# Two helices against a helix, a strand and a tail: a study in molecular recognition

## The starting design and how it sits

The target is UPF0102 protein DBY00_08450 from Bacteroidota. The binder is a small protein of two helices joined by a loop.

Target sequence: MTIDEKKIISPSYALGIEGEDMAADYLSSSGYVILERRFRIHSIEIDIIASKGKELVFVEVKTRSSDFFASPESAVNVKKQKRMILAADYYVRERGIDAEIRFDIVSVVRNRDTEHISHIKNAFPPFV

Starting design: VSPPDDESDAEREARIDRAQDRVFADMRAKSLRFRAANGGVLSPEDVRELWRDFQRRMAEIPP

In silico complex, binder last:
Amino acid sequence: MTIDEKKIISPSYALGIEGEDMAADYLSSSGYVILERRFRIHSIEIDIIASKGKELVFVEVKTRSSDFFASPESAVNVKKQKRMILAADYYVRERGIDAEIRFDIVSVVRNRDTEHISHIKNAFPPFV
Amino acid sequence: VSPPDDESDAEREARIDRAQDRVFADMRAKSLRFRAANGGVLSPEDVRELWRDFQRRMAEIPP
């Protein structure tokens, strides 16, 4: 009986893979095109910039060890939200992009046996 | 108001930061008004208008 690739994920994945890599793989599998990773502009860093259809998505990756006391979406604080909005403005202006802008969180929860990924679309609307 | 000719890099950064803070404060107030008019939520058209207004105001900040 051959061992399924799913069994390889638990121990070696925790050793060699960052939560960002898991998030990028998840998004690619979900039909997103990854445009940027660890994008930096004006001292702002965006974990992932991706597109799907007409949407341009700016993604914050959060890695957690447990679901038990999950704060609401491990919310992106107001200061970080401002920086992400600024980065999005810079990105689209520099490139002349006409897209619908979205801000998402990809939450990676890791435990002993499995890794669970949650994709929170529209994690914060602009200007809350 | 035009930036001074002898503005330092630190002064420039502070001026831009203050201007950005004012834009964000105004945009937050506008977003709150839109949400109040729409049962606590933003419609897709509201989001597009907010984004367009934001980009316009940001472009008016002197470099």
């Amino acid at each position: 009986m051959t061992i399924d690739e799913k069994k390889i994920i638990s121990p070696s994945y925790a050793l060699g893979i960052e939560g960002e890599d898991m998030a990028a793989d998840y998004l690619s599998s979900s039909g997103y095109v990854i445009l940027e990773r660890r994008f930096r502009i004006h001292s702002i860093e965006i974990d992932i910039i991706a597109s799907k259809g007409k949407e341009l998505v700016f993604v914050e990756v959060k890695t957690r060890s447990s679901d038990f006391f999950a704060s609401p979406e491990s919310a992106v604080n107001v200061k970080k939200q401002k920086r992400m909005i600024l980065a999005a403005d810079y990105y689209v202006r520099e490139r002349g992009i006409d897209a619908e802008i979205r801000f998402d969180i990809v939450s990676v929860v890791r435990n002993r046996d499995t890794e669970h990924i949650s994709h929170i679309k529209n994690a914060f609307p602009p200007f809350v | 108001v035009s930036p001074p000719d002898d503005e330092s890099d630190a002064e420039r950064e502070a001026r831009i930061d203050r201007a950005q803070d004012r834009v964000f404060a105004d945009m937050r107030a506008k977003s709150l008004r839109f949400r109040a008019a729409n049962g606590g939520v933003l419609s897709p058209e509201d989001v597009r208008e907010l984004w367009r207004d934001f980009q316009r105001r940001m472009a008016e900040i002197p470099p």

Structures and outcomes alike are computed, not measured: each effect on binding is read from how a structure prediction model rates the interface.

The target offers a helix (Lys82 to Arg93), neighboring strands with Ile101 and Phe103, and a C-terminal tail, Pro126-Phe127-Val128. Much of this surface is hydrophobic, with charges at its edges. In the binder's helix 1, Asp21 forms a salt bridge with the target's Lys82, Phe24 lies against Lys82, Ile85, Leu86 and Phe127, and Met27, Arg28 and Ser31 meet the tail. In helix 2, Trp51 and Phe54 cover the middle, while Arg48 pairs with the target's Glu100. This design is the first reference; a later design replaces it only if it is predicted to bind better.

## Helix 1 and helix 2 against the tail

The first design carries Arg28 to Trp and Leu50 to Met. Arg28 touches the target's Val128 and hydrogen-bonds to its backbone; Leu50 rests on Phe127. The pair is predicted to impair binding, and the reference stays. Trp28 actually reaches more of the target, namely Val78, Lys82, Phe127 and Val128, and keeps a hydrogen bond to the tail backbone, while Met50 still meets Phe127. The contacts do not explain the loss.

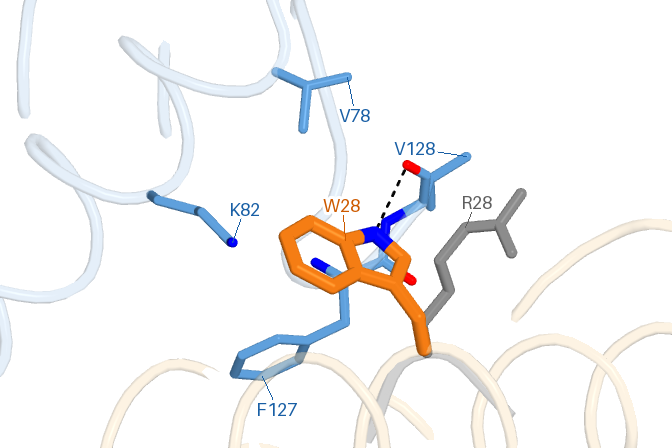
Close-up of Arg28 to Trp, with the old side chain in gray, the new one in orange and the target's Val78, Lys82, Phe127 and Val128 in blue. The close-ups each come from a single predicted structure, whose polar contacts are dashed; the discussion ignores those that don't recur across predictions.

Next come Asp17 to Trp and Trp51 to Leu. Asp17 has no steady partner, whereas Trp51 spans the target's Ile85, Ala88, Asp89, Ile101 and Phe127. Together the substitutions are predicted to be neutral, so the reference is kept. Leu51 gives up the target helix but meets Phe103, Pro126 and Phe127, and Trp17 only grazes Leu86. Leu is smaller than Trp but still nonpolar, which may be why the hydrophobic strand and tail tolerate it.

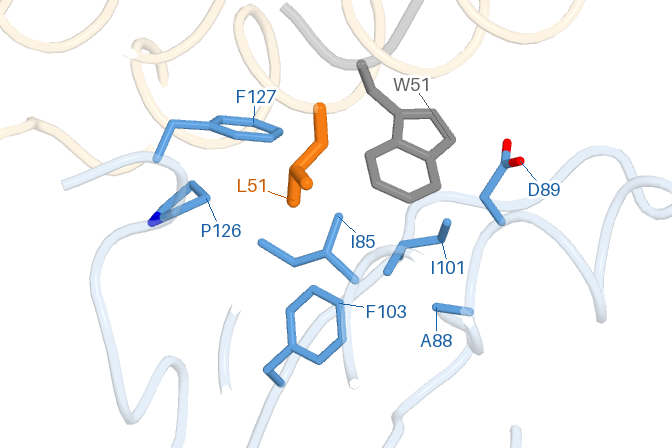
Close-up of Trp51 to Leu, with the target's Ile85, Ala88, Asp89, Ile101, Phe103, Pro126 and Phe127.

Phe24 to Trp is paired with Val47 to Ile. Phe24 sits on the target's Lys82, Ile85, Leu86 and Phe127; Val47 touches Pro126. The modelled interaction gets weaker, and the reference is unchanged. Trp24 loses Leu86, Ile47 keeps Pro126, and the binder's Trp51 lets go of Phe127. The larger Trp24 may fit this site less well than Phe.

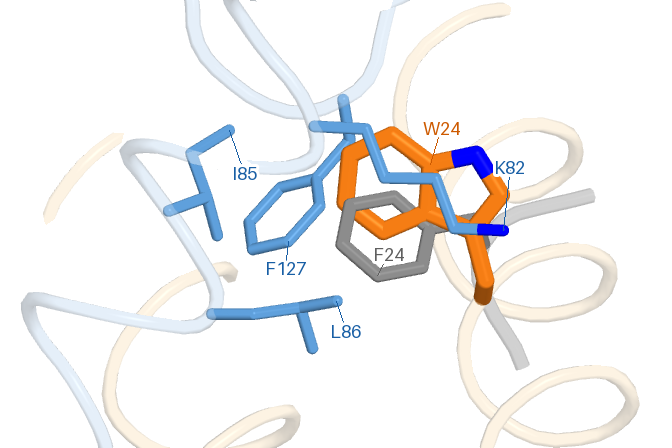
Close-up of Phe24 to Trp, with the target's Lys82, Ile85, Leu86 and Phe127.

## Around Asp89

Another design combines Trp51 to Tyr with Gln55 to Ser. Trp51 has the broad contacts already described; Gln55 makes only slight contact with the target's Asp89, Val92 and Arg93. The pair is predicted to improve binding and becomes the new reference. Tyr51 leaves the target helix for Ile101, Phe103, Pro126 and Phe127, while Ser55 hydrogen-bonds to Asp89. Ser31 loses its contacts with Phe127. The new polar contact at Asp89 may help, but the two substitutions are not separated here.

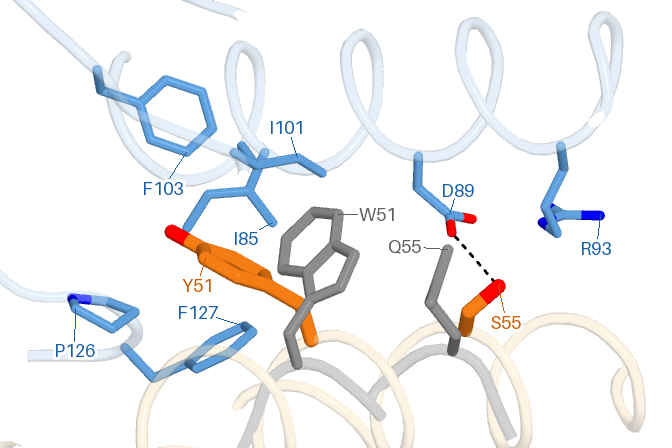
Close-up of Trp51 to Tyr and Gln55 to Ser, with the target's Ile85, Asp89, Arg93, Ile101, Phe103, Pro126 and Phe127.

On this reference, Arg28 to Lys joins Phe54 to Tyr. Arg28 contacts the target's Phe127 and Val128 and hydrogen-bonds to the Val128 backbone; Phe54 lies among Ile85, Asp89 and Phe127. The result is expected to be a much weaker binder, and the reference holds. The model finds no reliable placement, so there are no new contacts to compare. Tyr54 adds a polar hydroxyl to a largely hydrophobic site, a possible cost, though Lys28 could also contribute.

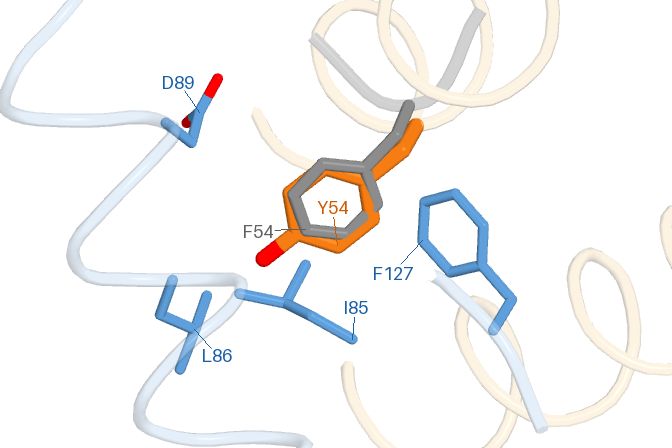
Close-up of Phe54 to Tyr, with the target's Ile85, Leu86, Asp89 and Phe127.

Phe24 to Met and Phe54 to Met replace two aromatic rings at once, both resting on the target's Ile85 and Phe127. This is predicted to be strongly deleterious; the reference remains. Met54 keeps its neighbors and adds Leu86, but Met24 retains only Lys82. Asp17 gains a salt bridge with Lys82, while Ser31 loses its hydrogen bond to the Pro126 backbone and Arg48 its salt bridge with Glu100. The shrunken contact at position 24 is a plausible part of the loss.

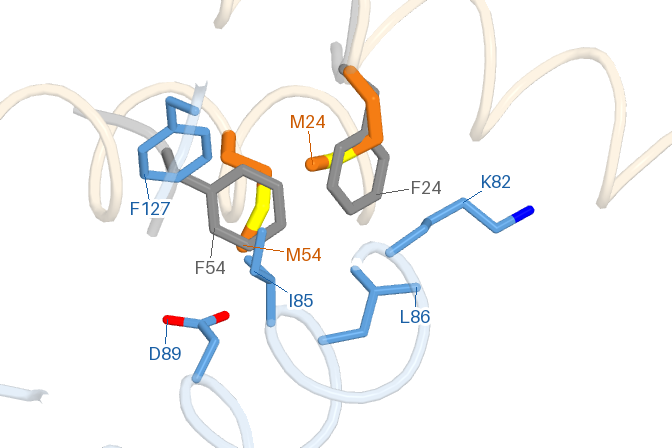
Close-up of Phe54 to Met and Phe24 to Met, with the target's Lys82, Ile85, Leu86, Asp89 and Phe127.

## Helix 1 and the connecting loop

Here Phe24 to Leu accompanies Met27 to Phe. Phe24 holds its place on the target's Lys82, Ile85, Leu86 and Phe127, and Met27 lies against Phe127. Binding is predicted to be severely impaired, leaving the reference in place. No trustworthy docked arrangement emerges. Leu24 lacks the aromatic ring and Phe27 is bulkier than Met; either change could matter.

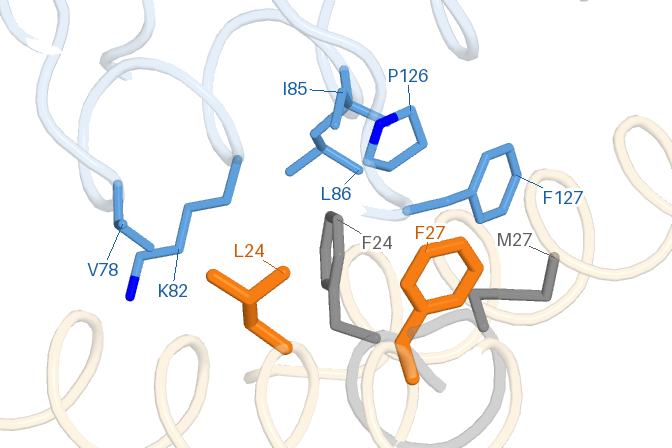
Close-up of Phe24 to Leu and Met27 to Phe, with the target's Val78, Lys82, Ile85, Leu86, Pro126 and Phe127.

The next pair is Leu42 to Ile, in the loop, and Ser55 to Tyr. Leu42 touches the target's Pro126; Ser55 hydrogen-bonds to Asp89. The modelled interaction becomes far weaker, and the reference is retained. The docking is too uncertain to assign new contacts. Tyr is much larger than Ser, so crowding near Asp89 is one possible cause.

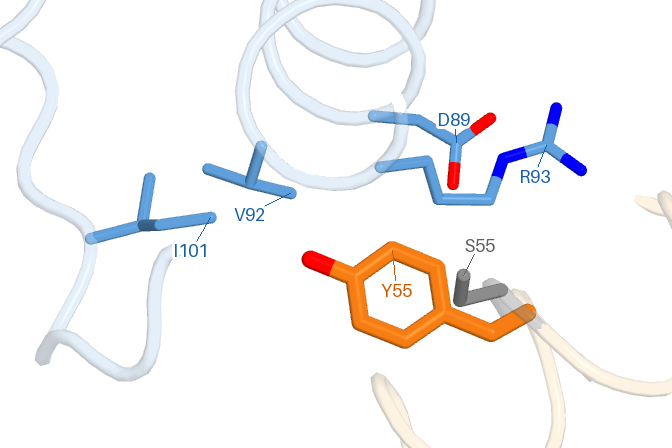
Close-up of Ser55 to Tyr, with the target's Asp89, Val92, Arg93 and Ile101.

Asp21 to Ala is combined with Met27 to Arg. In the reference, Asp21 is only lightly in touch with the target's Lys82, and Met27 covers Phe127. The design is expected to be a much weaker binder, so the reference carries on. Its position on the target cannot be predicted with confidence. Arg27 would put a positive charge where a nonpolar side chain met Phe127, which may be unfavorable; the loss of Asp21 is not tested alone.

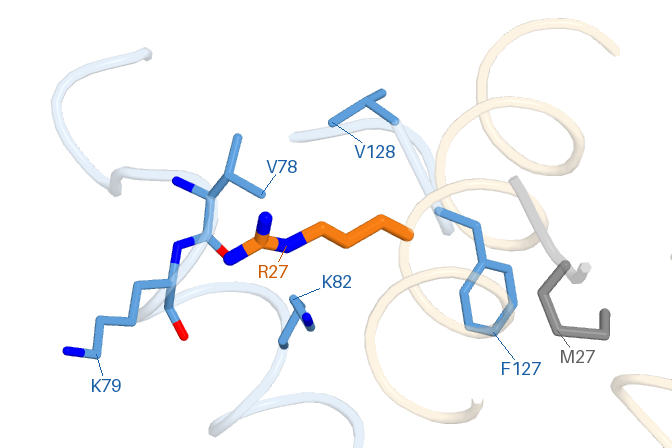
Close-up of Met27 to Arg, the variant laid onto the reference's pose, with the target's Val78, Lys79, Lys82, Phe127 and Val128.

Phe24 to Ile comes with Ser31 to Glu. Phe24 has its usual four target neighbors, and Ser31 hydrogen-bonds to the Pro126 backbone. The pair is predicted to be highly deleterious, and the reference does not change. Again, the modelled placement is unreliable. Ile24 has no ring to cover the hydrophobic patch, and Glu31 is larger than Ser and charged; the effects cannot be divided.

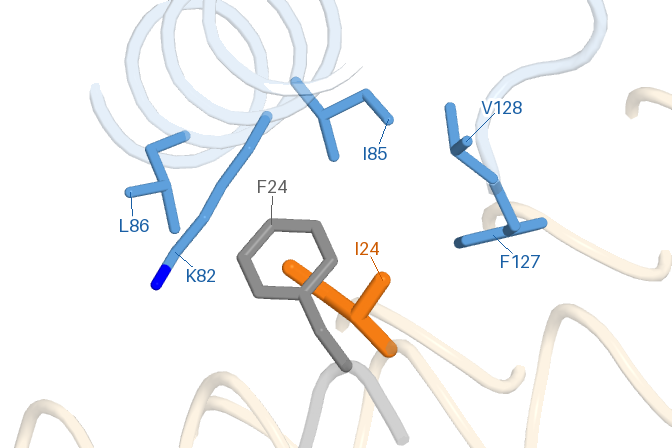
Close-up of Phe24 to Ile, with the target's Lys82, Ile85, Leu86, Phe127 and Val128.

## The center of helix 2

Leu42 to Glu and Tyr51 to His both alter contacts with the target's Pro126; Tyr51 also meets Ile101, Phe103 and Phe127. Binding is predicted to fall sharply, and the reference stands. His51 keeps only Phe127, and Glu42 just brushes Pro126. Ser31 loses its hydrogen bond to the tail. The smaller, more polar His probably covers this hydrophobic surface poorly, although Glu42 may share the blame.

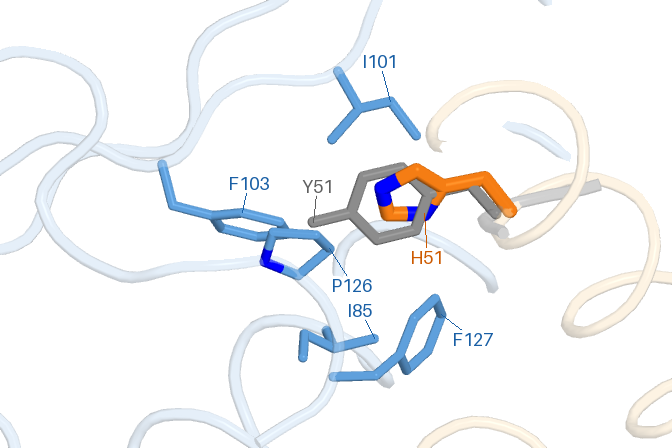
Close-up of Tyr51 to His, with the target's Ile85, Ile101, Phe103, Pro126 and Phe127.

Arg48 to Gln is joined by Phe54 to Trp. Arg48 forms a salt bridge with the target's Glu100; Phe54 touches Ile85, Asp89 and Phe127. The predicted effect is a large loss of binding, and the reference is kept. The model offers no dependable pose. Gln48 cannot replace the salt bridge, and Trp54 is bulkier than Phe, so both remain suspects.

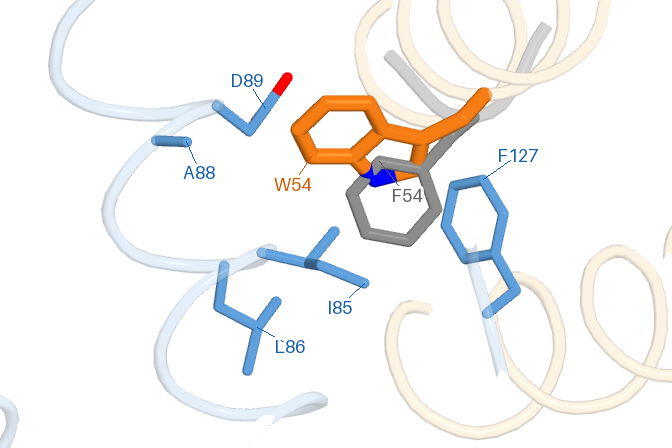
Close-up of Phe54 to Trp, with the target's Ile85, Leu86, Ala88, Asp89 and Phe127.

Tyr51 to Trp is tested with Met58 to Ile. Tyr51 covers the target's Ile101, Phe103, Pro126 and Phe127, and Met58 rests on Leu86. The modelled interaction gets stronger, making this the new reference. Trp51 keeps all four neighbors and adds Ile85 and Asp89; Ile58 keeps Leu86. Asp17 gains a salt bridge with Lys82, and Ser31 now hydrogen-bonds to the Phe127 backbone. The broader reach of Trp51 is a likely contributor, but Ile58 may also help.

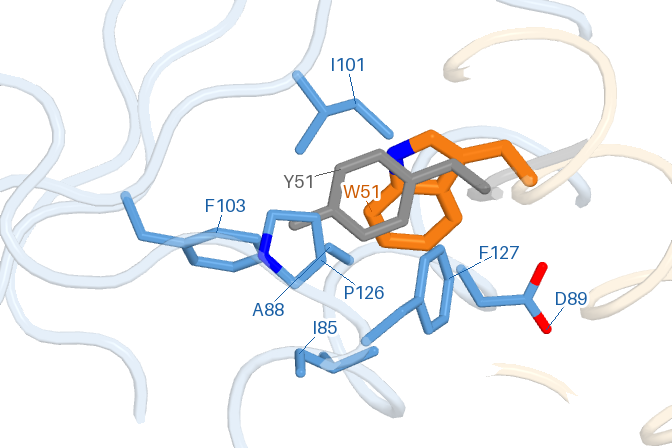
Close-up of Tyr51 to Trp, with the target's Ile85, Ala88, Asp89, Ile101, Phe103, Pro126 and Phe127.

## The Leu86 patch and the end of helix 2

Met27 to Ile and Ile58 to Gln change side chains resting on the target's Phe127 and Leu86, respectively. Predicted binding is about the same, and the reference stays. Ile27 still meets Phe127, while Gln58 makes only loose contact with Leu86, Asp89 and Arg93. Gln20 gains a hydrogen bond to Tyr90 but leaves Lys82. Ile27 preserves a nonpolar contact, which may help explain the tolerance.

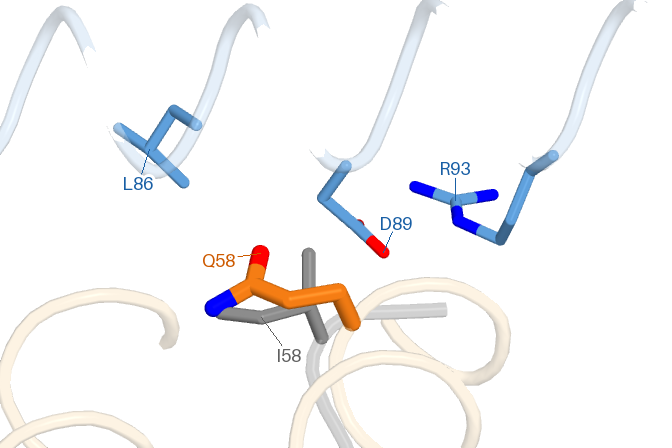
Close-up of Ile58 to Gln, with the target's Leu86, Asp89 and Arg93.

Arg28 to Met is paired with Ser55 to Glu. Arg28 contacts the target's Phe127 and Val128; Ser55 now hydrogen-bonds to both Asp89 and Arg93. The design is expected to bind far less well, and the reference is unchanged. No settled interface is predicted. Glu55 would bring a negative charge close to Asp89, a possible source of repulsion, but Met28 is not excluded as a cause.

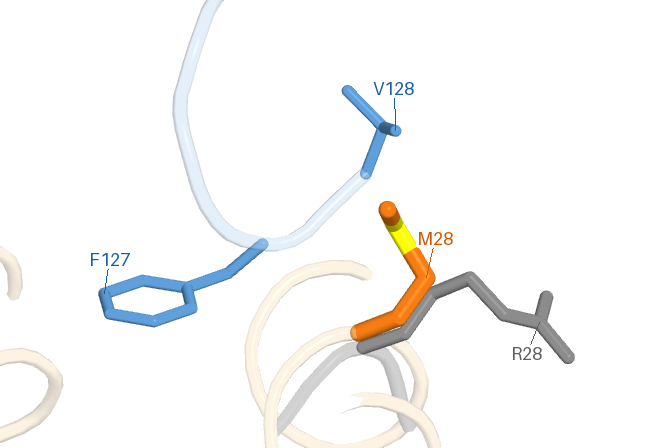
Close-up of Arg28 to Met, the variant laid onto the reference's pose, with the target's Phe127 and Val128.

Ser55 to Pro accompanies Ala59 to Val. Ser55 has its hydrogen bonds to Asp89 and Arg93, while Ala59 lightly meets Arg93. The pair is predicted to be strongly deleterious, so the reference persists. The binder shifts on the target: Pro55 has no steady partner, Val59 reaches Leu86, and Ile58 loses it. Pro cannot supply the side-chain hydrogen bonds of Ser, a likely part of the cost.

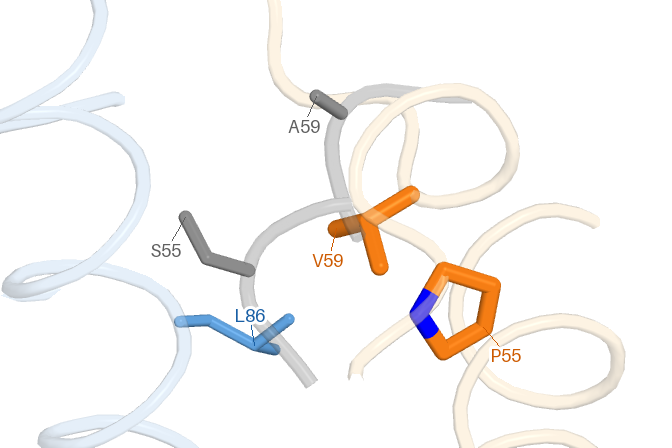
Close-up of Ser55 to Pro and Ala59 to Val, the old binder laid onto the new pose, with the target's Leu86.

Arg35 to Phe and Ile58 to Phe both introduce aromatic rings. Arg35 is only marginally in contact with the target's Phe127, and Ile58 rests on Leu86. Binding is predicted to be greatly impaired; the reference is retained. Phe35 gains Val128 and Phe58 keeps Leu86, but Asp17 and Gln20 lose Lys82. Those losses may contribute, though the new contacts alone would not suggest so large a decline.

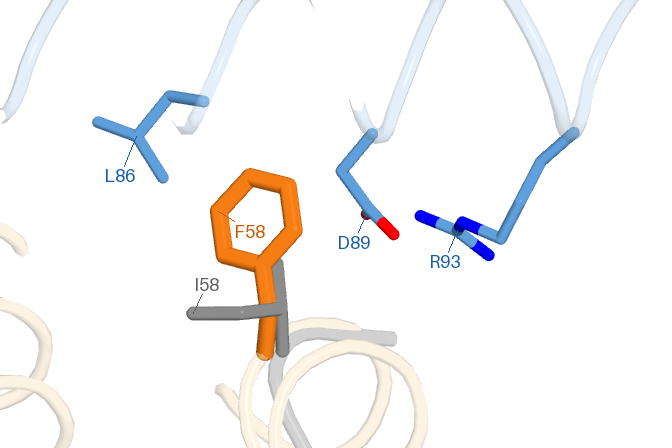
Close-up of Ile58 to Phe, with the target's Leu86, Asp89 and Arg93.

## The assembled interface

The best design is the one with Trp51, Ser55 and Ile58. It differs from the start only by Gln55 to Ser and Met58 to Ile, since position 51 has returned to Trp. It is expected to be a much stronger binder than the starting design, with a confidently modelled interface.

Final design: VSPPDDESDAEREARIDRAQDRVFADMRAKSLRFRAANGGVLSPEDVRELWRDFSRRIAEIPP

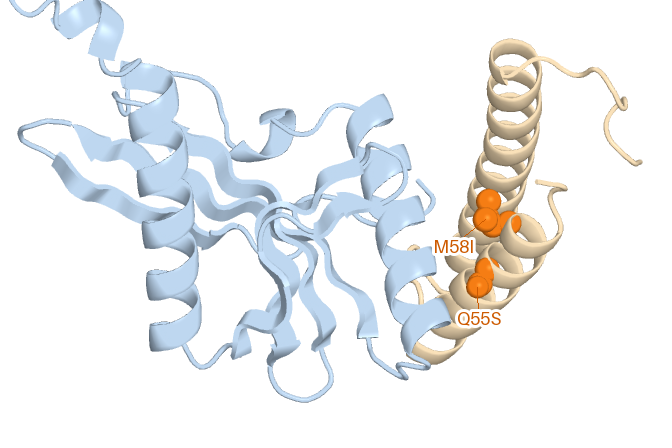
The whole final complex, with the target in pale blue, the binder in pale orange and the side chains that differ from the start shown as orange spheres.

## What this target wants from a binder

The predictions favor an aromatic core facing the target's helix, strands and tail. Phe is the best choice seen at positions 24 and 54, where every replacement comes with a predicted loss, though always alongside another substitution. At 51, Trp gives the broadest contact in the best design; Tyr and Leu appear in designs that hold up, while His accompanies a large loss.

Around this core, position 27 favors a nonpolar side chain against Phe127: Met or Ile, with Phe and Arg in much weaker designs. Position 58 suits Ile beside Leu86; Gln is tolerated in one pairing, and Phe appears in a poor one. Small, polar Ser fits position 55 near Asp89 and Arg93, while Tyr, Glu and Pro there all accompany large losses.

At the edges, acidic Asp17 and Asp21 complement Lys82, and Arg28 and Ser31 serve the tail. These roles are less certain, because their replacements were never isolated. The predictions advise against disturbing the aromatic core, placing bulk or negative charge near Asp89, or putting charge against Phe127 at position 27. More contact is not enough by itself: Trp28 reaches more of the target, yet its design is predicted to bind less well.